The binder covered a surface formed by a helix and several neighboring loops on a PTS EIIA type-2 domain-containing protein from Treponema. It was a minibinder of 65 residues folded into three helices.

Target sequence, possibly a single domain of the protein: MEDFDIGILFERGEVLENVPGNSCAKIFEYICDRIVVPSGLTAHQLQKELVEREKVLSTAVGNGIAIPHPRYPLVKDSSESKIVVAYLREPMDMQAPDVKKVYVMFIILSDSAQFHIKVLSALATLFKNEKFRKGIQACPSKGELLDLLRRISRPELL

Starting binder sequence: MSIARAILRILLAYFAEMAEDAAEDGEYAEEYEELVRNIERILENGDDEDFEEYLAYLREVFADQ

Structure prediction before any mutation:
């Protein structure tokens, strides 16, 4: 019944494994060098925006999850909005509210503030889901992640 | 402590920044400021059920836009 399918954002996004780095700056540099960067931006510009946003308030939400994003919409067109998934080689302290180190990042690139609300609200529901939390701990490939998301959105298969 | 609380705090920071930037334009500044005030009230006065309900409300309000 929702207007957007968060699965589309995951499908557009990259899944990166064993991401090196011992700081957000190094981690974001690695990630931004390996993804399709939004039109009109360089990898360095995106990396800088993600770093500056983390300085405001950590995007760690608990359960080893962080949701890095820019301070304002950097994507001009809704078709470029996506979620990049990055599994960290070494879990990192991001001052999470549950004191757990972050092992996975969901980097959110949104084309408007209003769309950003929809994405974060949908992620809150997703991260509450026990099947998702257990499934993501296995650091699934992109195909496996999309299958997991489809199973969660189709409760008759449970 | 809950994920819903953490996400509301992240939304608060996001829209506080947007409200500050929009103050010179005038357009949407009042909407963002009201959103900030509402999130602040929920975080100060609510529990996990209130956080989840408010996030669901926000998703519904912006789903129609």
């Amino acid at each position: 019944m929702e207007d957007f399918d968060i699965g589309i954002l995951f499908e557009r996004g990259e899944v990166l494994e064993n991401v090196p780095g011992n700081s957000c700056a190094k981690i974001f540099e690695y990630i931004c060098d390996r993804i399709v960067v939004p039109s009109g931006l360089t990898a360095h510009q995106l990396q800088k925006e993600l770093v500056e946003r983390e300085k405001v308030l950590s995007t760690a939400v608990g359960n080893g999850i962080a949701i890095p994003h820019p301070r304002y919409p950097l994507v001009k067109d809704s078709s470029e909005s996506k979620i990049v998934v990055a599994y960290l080689r070494e879990p990192m302290d991001m001052q999470a509210p549950d004191v757990k180190k972050v092992y996975v990042m969901f980097i959110i690139l949104s084309d408007s503030a209003q769309f950003h609300i929809k994405v974060l609200s949908a992620l809150a529901t997703l991260f509450k889901n026990e099947k998702f939390r257990k499934g993501i701990q296995a650091c699934p490939s992109k195909g496996e992640l999309l299958d997991l998301l489809r199973r969660i959105s189709r409760p008759e298969l449970l | 402590m809950s994920i819903a609380r953490a996400i509301l705090r992240i939304l608060l920071a996001y829209f506080a920044e947007m409200a500050e930037d929009a103050a010179e334009d005038g357009e949407y500044a009042e909407e963002y400021e009201e959103l900030v005030r509402n999130i602040e009230r929920i975080l100060e006065n609510g529990d996990d059920e209130d956080f989840e309900e408010y996030l669901a409300y926000l998703r519904e309000v912006f789903a129609d836009q």

In the starting design, binder helix 1 lay across the target's loop residues Leu57, Thr59, Val61, Ile67 and His69 to Pro73. It shared the target helix, from Ala113 to Lys128, with binder helix 3. All structures and effects on binding described here were computed, and none has been tested by experiment. Each mutant was built on and compared with the reference, meaning the best design up to that point.

## Mutant 1: Phe15 to Met

Phe15, in binder helix 1, rested against the target's Ala113 and Ile117. Changing it to Met was predicted to give a better binder than the starting design, and this mutant became the reference.

Met15 kept Ile117 but gave up Ala113. Elsewhere, binder Tyr32 gained a hydrogen bond to target Gln114, among other shifts. A flexible hydrophobic chain may have fitted beside Ile117 more easily than a rigid ring, letting nearby residues settle.

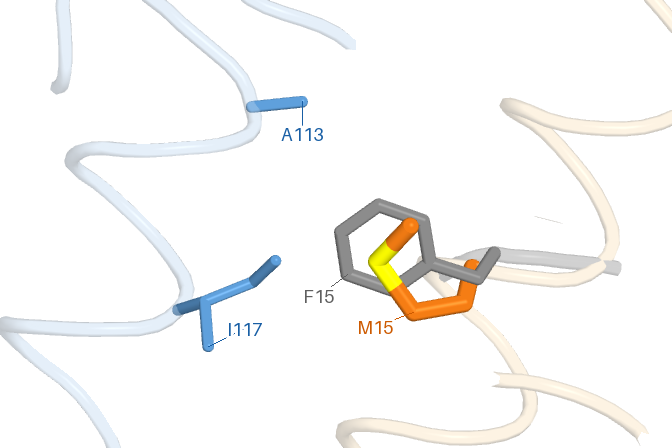
Phe15 to Met beside Ala113 and Ile117, with the old side chain in gray, the new one in orange and the target's residues in blue. These views use one predicted model apiece and draw its polar contacts as dashes; the description keeps to bonds found in a majority of the models.

## Mutant 2: Leu58 to Glu

Leu58, in binder helix 3, also leaned on the target's Ile117. With Glu in its place, predicted binding came out weaker than for the reference, and Leu was kept.

Glu58 only grazed Ile117, and binder Leu11 lost its contact with that residue too. A carboxylate is costly to shield from water, and it probably disturbed the hydrophobic cluster around Ile117.

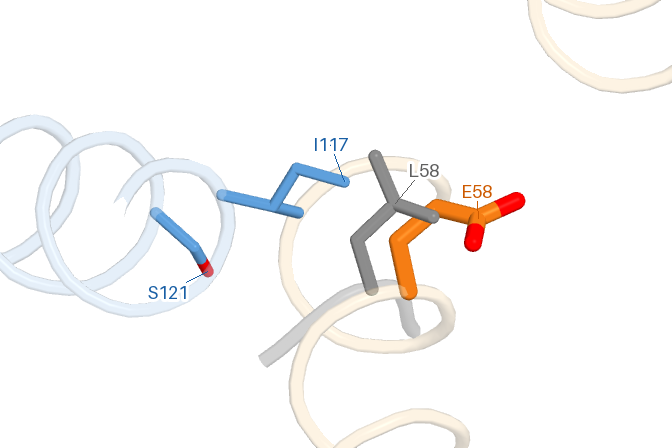
Leu58 to Glu, with target residues Ile117 and Ser121.

## Mutant 3: Phe62 to Val

Phe62, near the end of binder helix 3, lay against the target's Gln114 and Ile117. Given Val here, the model expected essentially unaltered binding, so the reference stood.

Val62 kept both partners and added contact and a backbone hydrogen bond with target Lys118, while binder Ala63 lost its own backbone bond to that lysine. The changes may have offset each other, and an aromatic ring did not appear essential.

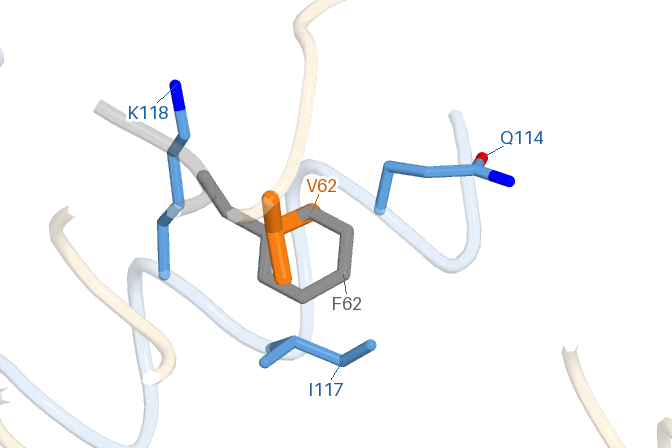
Phe62 to Val, with target residues Gln114, Ile117 and Lys118.

## Mutant 4: Ala6 to Ser

Ala6, early in binder helix 1, touched the target's Val61. When it was changed to Ser, the modeled strength of binding stayed about the same, and Ala was retained.

Ser6 held the contact and added a hydrogen bond to the backbone of Val61. That bond probably did little more than repay the cost of taking the hydroxyl out of water.

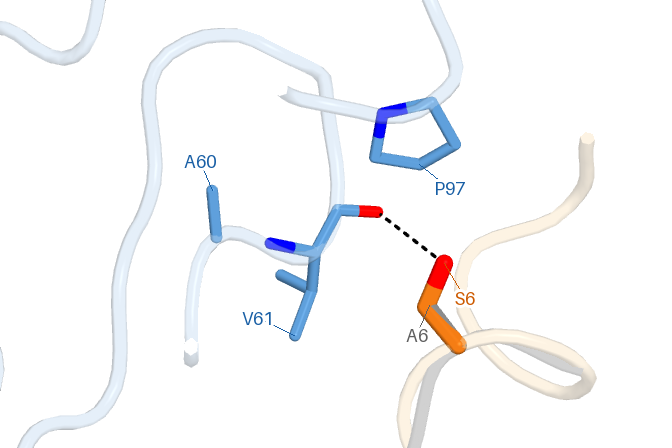
Ala6 to Ser, with target residues Ala60, Val61 and Pro97.

## Mutant 5: Ile3 to Arg

Ile3, at the start of binder helix 1, met the target's Val61, Asn63 and Phe127. If tested, the Arg mutant would be expected to fall behind the reference, and it was not carried forward.

Arg3 still reached Val61 and Phe127 and formed a hydrogen bond to Asn63, but it brought a positive charge close to target Arg133. The salt bridge from binder Glu52 to target Lys128 also disappeared. Repulsion at this positively charged end of the site likely outweighed the new bond.

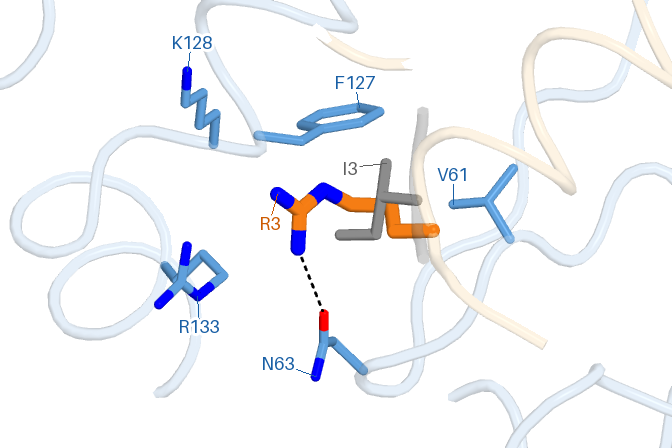
Ile3 to Arg, with target residues Val61, Asn63, Phe127, Lys128 and Arg133.

## Mutant 6: Leu55 to Met

Leu55, in binder helix 3, sat against the target's Ala124. The Met form was predicted to perform on a par with the reference, which remained in place.

Met55 touched target Ser121 as well as Ala124, while binder Tyr32 lost its hydrogen bond to target Gln114. These small target residues seemed to leave room for a different hydrophobic shape without rewarding it.

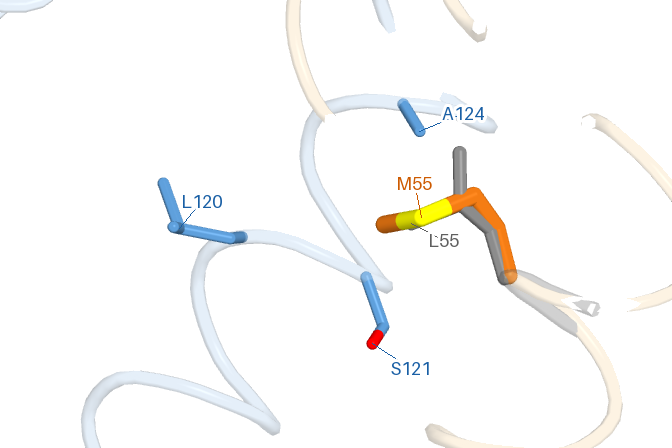
Leu55 to Met, with target residues Leu120, Ser121 and Ala124.

## Mutant 7: Leu11 to Asn

Leu11, in the middle of binder helix 1, spanned the target's Ile117 and Leu120. Changing it to Asn was predicted to leave a poorer binder than the reference, so Leu stayed.

Asn11 kept Leu120 but lost Ile117. Neither side chain can form a hydrogen bond with an amide, so the mutation probably traded hydrophobic contact for an unsatisfied polar group.

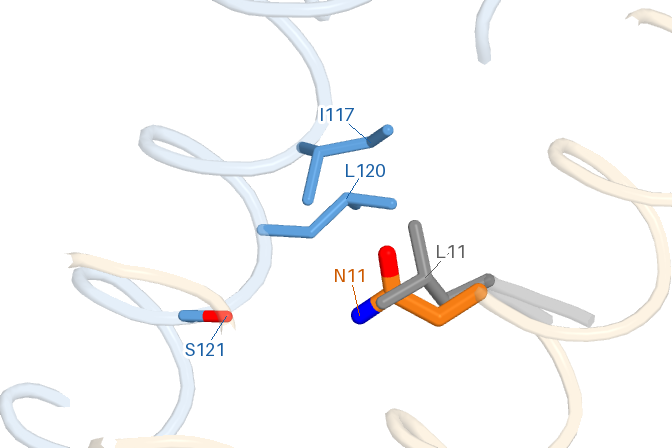
Leu11 to Asn, with target residues Ile117, Leu120 and Ser121.

## Mutant 8: Met18 to Tyr

Met18, farther along binder helix 1, nestled among the target's Tyr72, Pro73 and Ala113. With Tyr here, computed binding came out far weaker than for the reference, and the mutation was dropped.

Tyr18 touched the same residues, so the contacts did not explain the loss. One possibility is that a broad, rigid ring fitted poorly in a space that Met could bend into.

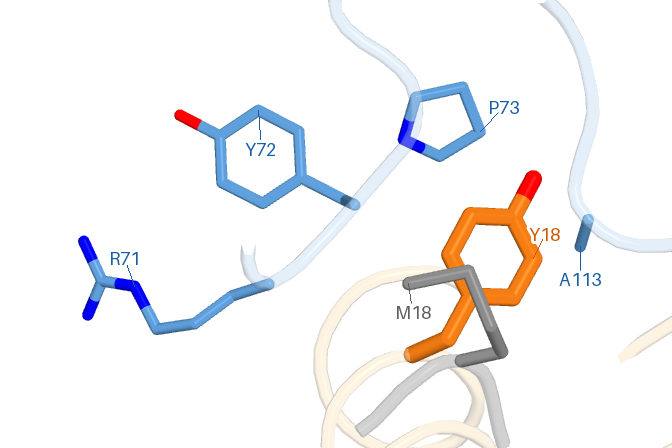
Met18 to Tyr, with target residues Arg71, Tyr72, Pro73 and Ala113.

## Mutant 9: Leu58 to Asn

This mutation returned to binder Leu58 and its contact with the target's Ile117. Given Asn, the model expected diminished binding, and Leu was again kept.

Asn58 still touched Ile117, although binder Ala63 lost its backbone hydrogen bond to target Lys118. Since a neutral amide and charged Glu both fell short, the position probably needed a nonpolar surface, and merely reaching Ile117 was not enough.

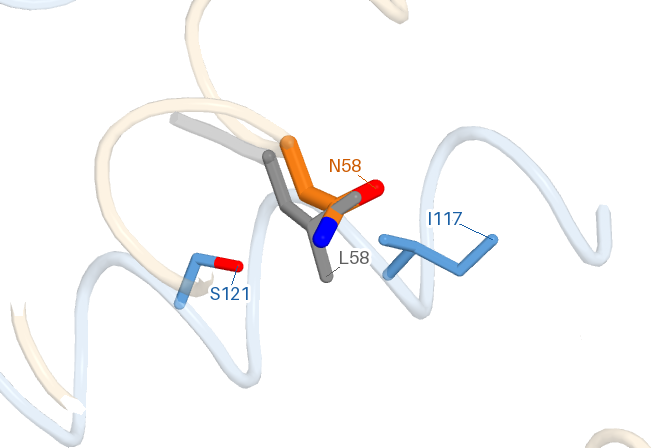
Leu58 to Asn, with target residues Ile117 and Ser121.

## Mutant 10: Tyr32 to Trp

Tyr32, in binder helix 2, lay against the target's Ala113 and Gln114 and was hydrogen bonded to the latter. When Trp replaced it, predicted binding persisted nearly unchanged, so the reference kept Tyr.

Trp32 lost the hydrogen bond but kept both neighbors and extended to target Ile117. Binder Tyr14 meanwhile lost contact with target His69. The added hydrophobic surface may have roughly balanced these losses.

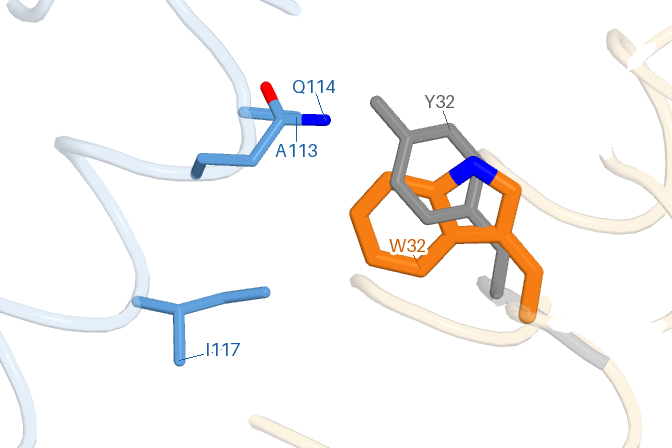
Tyr32 to Trp, with target residues Ala113, Gln114 and Ile117.

## Mutant 11: Arg59 to Thr

Arg59, in binder helix 3, stretched over the target's Ser121 and Ala122. In a test, the Thr mutant would be expected to trail the reference, and it was set aside.

Thr59 of the binder made only faint contact with Ser121 and none with Ala122. The binder's tail also lost contacts with target Gln114 and Lys118. Thr was probably too short to cover this stretch of the target helix.

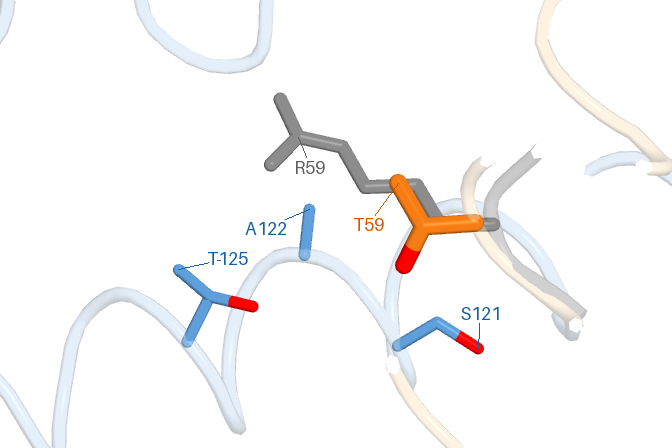
Arg59 to Thr, with target residues Ser121, Ala122 and Thr125.

## Mutant 12: Met18 to Asp

Binder Met18, in contact with the target's Tyr72, Pro73 and Ala113, was next changed to Asp. This form was predicted to perform far worse than the reference, and Met remained.

Asp18 retained only Ala113. A short, charged side chain was likely a poor match for the ring surfaces of Tyr72 and Pro73. Together with the Tyr result, this suggested that the site needed both hydrophobic reach and a slender, adaptable shape.

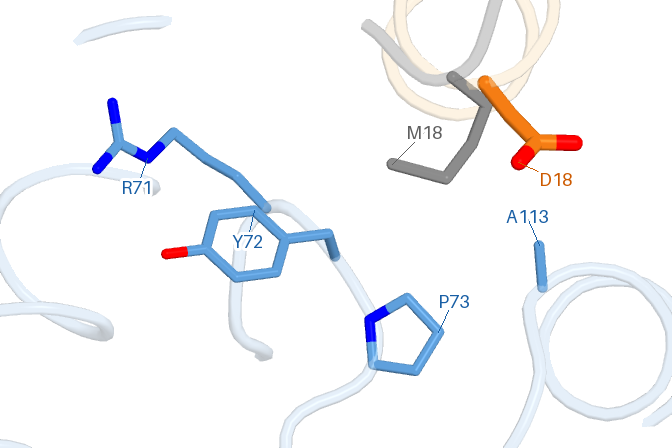
Met18 to Asp, with target residues Arg71, Tyr72, Pro73 and Ala113.

## Mutant 13: Arg59 to Met

Binder Arg59, lying over the target's Ser121 and Ala122, was this time changed to Met. The mutation was predicted to leave binding about where it was, and Arg was retained.

Met59 preserved both contacts and also reached target Phe4 and Lys118. Because uncharged Met could stand in for Arg while short Thr could not, length seemed to matter more here than charge.

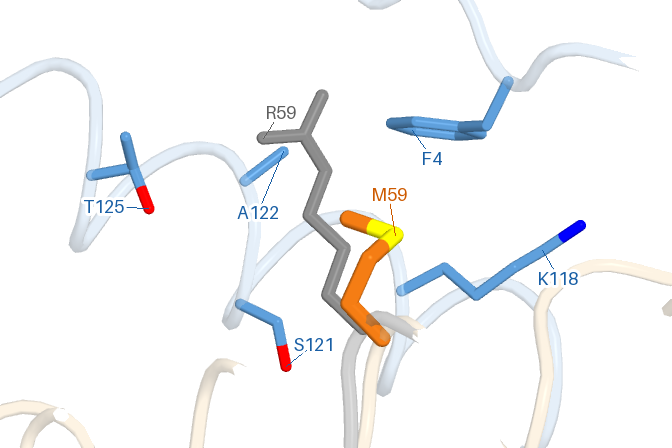
Arg59 to Met, with target residues Phe4, Lys118, Ser121, Ala122 and Thr125.

## Mutant 14: Ile10 to Met

Ile10, in binder helix 1, fitted against the target's Thr59 and Ile67. With Met here, modeled binding came out weaker than for the reference, so Ile stayed.

Met10 kept those partners and added target Val61 and His69, while binder Ile3 and Leu55 lost touch with target Asn63 and Ala124, respectively. The wider reach brought no benefit, perhaps because compact, branched Ile let the helix sit more snugly.

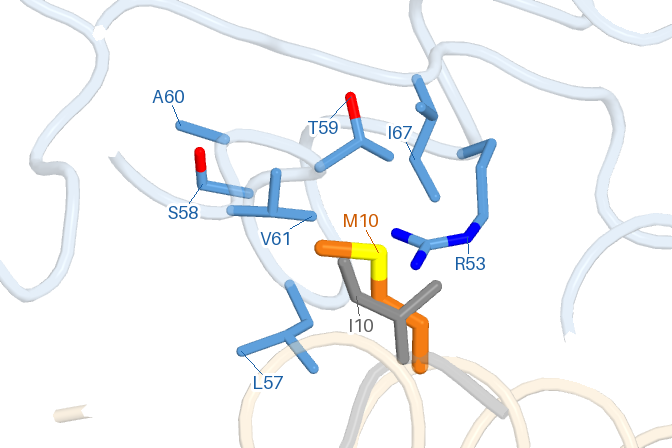
Ile10 to Met, with target residues including Thr59, Val61 and Ile67.

## Mutant 15: Phe62 to Tyr

Binder Phe62, resting on the target's Gln114 and Ile117, was changed to Tyr. Given this mutation, the model expected improved binding, and the mutant became the new reference, carrying both Met15 and Tyr62.

Tyr62 kept both contacts and added target Lys118. Val had also reached Lys118 with no predicted gain, so that contact alone did not explain the result. A ring with a polar tip may have suited a spot where hydrophobic Ile117 met polar Gln114 and Lys118, though no new hydrogen bond appeared.

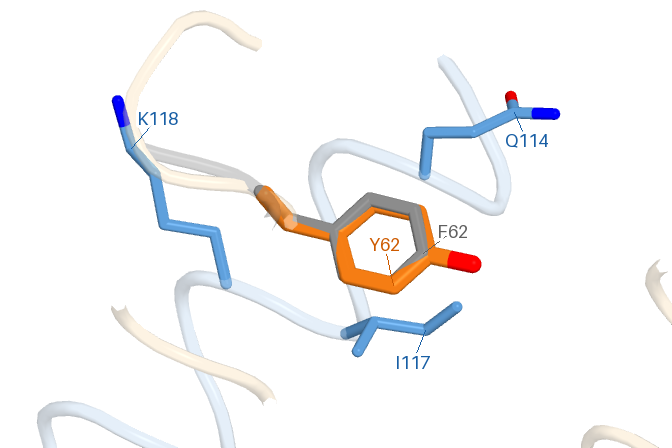
Phe62 to Tyr, with target residues Gln114, Ile117 and Lys118.

## Mutant 16: Arg9 to Lys

Arg9, in binder helix 1, lay against the target's Leu57. When Lys was substituted, binding was predicted to hold roughly steady, and the reference kept Arg.

Lys9 preserved the charge but only brushed Leu57. That contact, at the edge of the interface, probably contributed little.

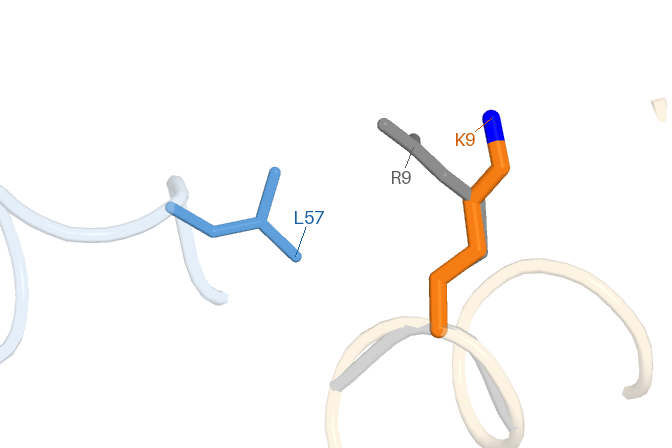
Arg9 to Lys, with target residue Leu57.

## Mutant 17: Asp64 to Asn

Asp64, in the binder's tail, had no persistent contact with the target. If tested, the Asn mutant would be expected to come out level with the reference, and it was not adopted.

Asn64 made glancing contact with target Lys118, and binder Arg59 gained a contact with target Asp3. The position was probably too peripheral for its charge to matter much.

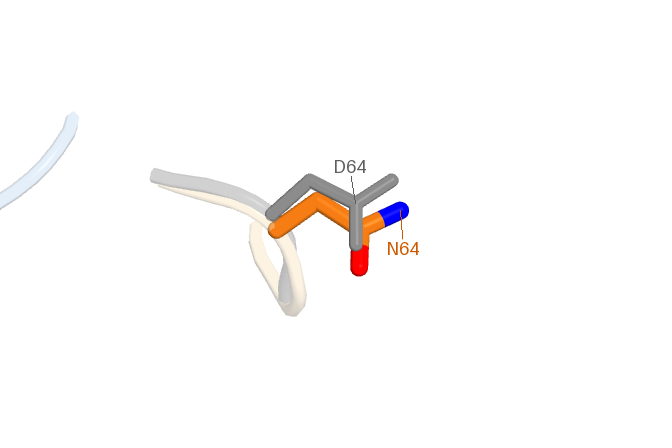
Asp64 to Asn, with no target residue near enough to be drawn.

## Mutant 18: Leu55 to Val

In the current reference, binder Leu55 only skimmed the target's Ser121 and Ala124. The Val form was predicted to perform about as well, and Leu was kept.

Val55 settled against Ser121, and binder Tyr28 gained contact with target Gln114. With Leu, Met and Val all tolerated, this position appeared to accept a range of hydrophobic sizes.

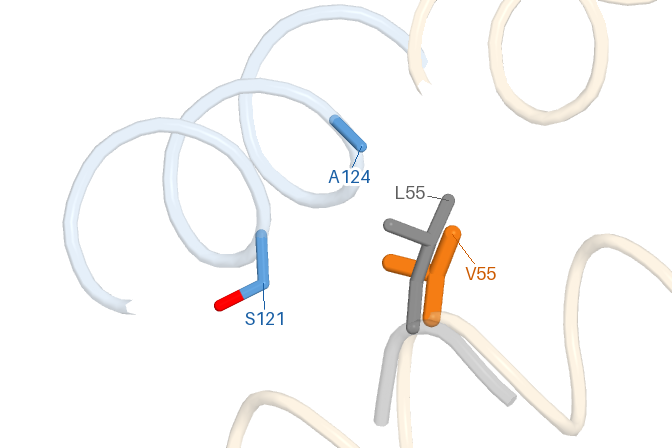
Leu55 to Val, with target residues Ser121 and Ala124.

## Mutant 19: Tyr28 to Leu

Tyr28, in the binder loop before helix 2, had only light contact with the target's Gln114. Changing it to Leu was predicted to leave binding essentially unchanged, so Tyr remained.

Leu28 touched Gln114 just as lightly. Neither side chain seemed engaged enough to influence the interface.

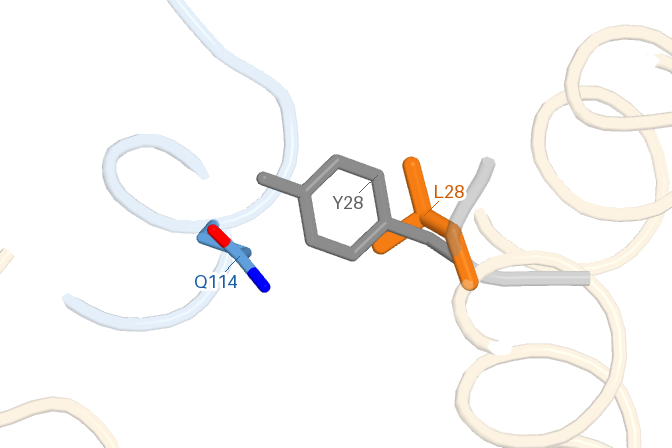
Tyr28 to Leu, with target residue Gln114.

## The final design

The best design overall was mutant 15, which combined Phe15 to Met with Phe62 to Tyr. It was predicted to bind far better than the starting design, and its interface was modeled with confidence.

Final binder sequence: MSIARAILRILLAYMAEMAEDAAEDGEYAEEYEELVRNIERILENGDDEDFEEYLAYLREVYADQ

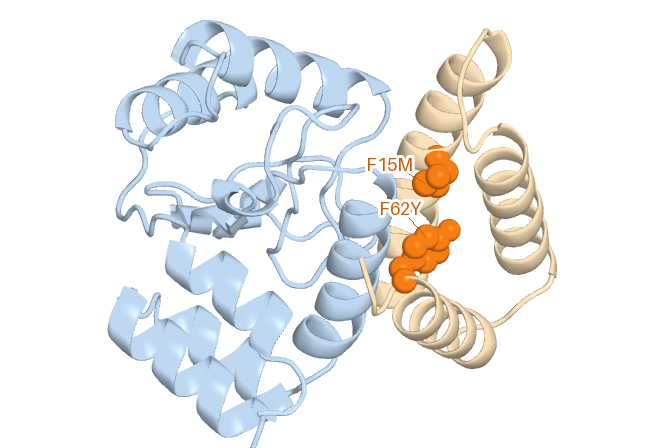
The whole final complex, with the target in pale blue, the binder in pale orange and the side chains that differ from the start as orange spheres.

## What the target wants from a binder

The predictions favored a hydrophobic cluster around the target's Ile117 and Leu120. Binder Leu11 and Leu58 were preferred to the polar replacements tried, Met was preferred to Phe at position 15, and Tyr to Phe at position 62, on the cluster's polar rim. Binder position 18 was the most sensitive, favoring slender Met against target Tyr72, Pro73 and Ala113. Position 10 favored branched Ile against target Thr59 and Ile67, and position 59 a long side chain, Arg or Met, over target Ser121 and Ala122.

Binder Ile7, Tyr14 and the salt bridge from Glu52 to target Lys128 were part of both the starting and final interfaces, but these positions were never mutated, so their importance remained unknown. Binder positions 6, 9, 28, 32, 55 and 64 tolerated the substitutions tried.

The predictions argued against polar groups at binder positions 11 and 58, a bulky ring or short acid at 18, a short side chain at 59, and a positive charge at 3, near target Arg133. Extra contacts or hydrogen bonds were no guarantee of stronger predicted binding, which seemed to depend more on matching each side chain's shape and polarity to the surface beneath it.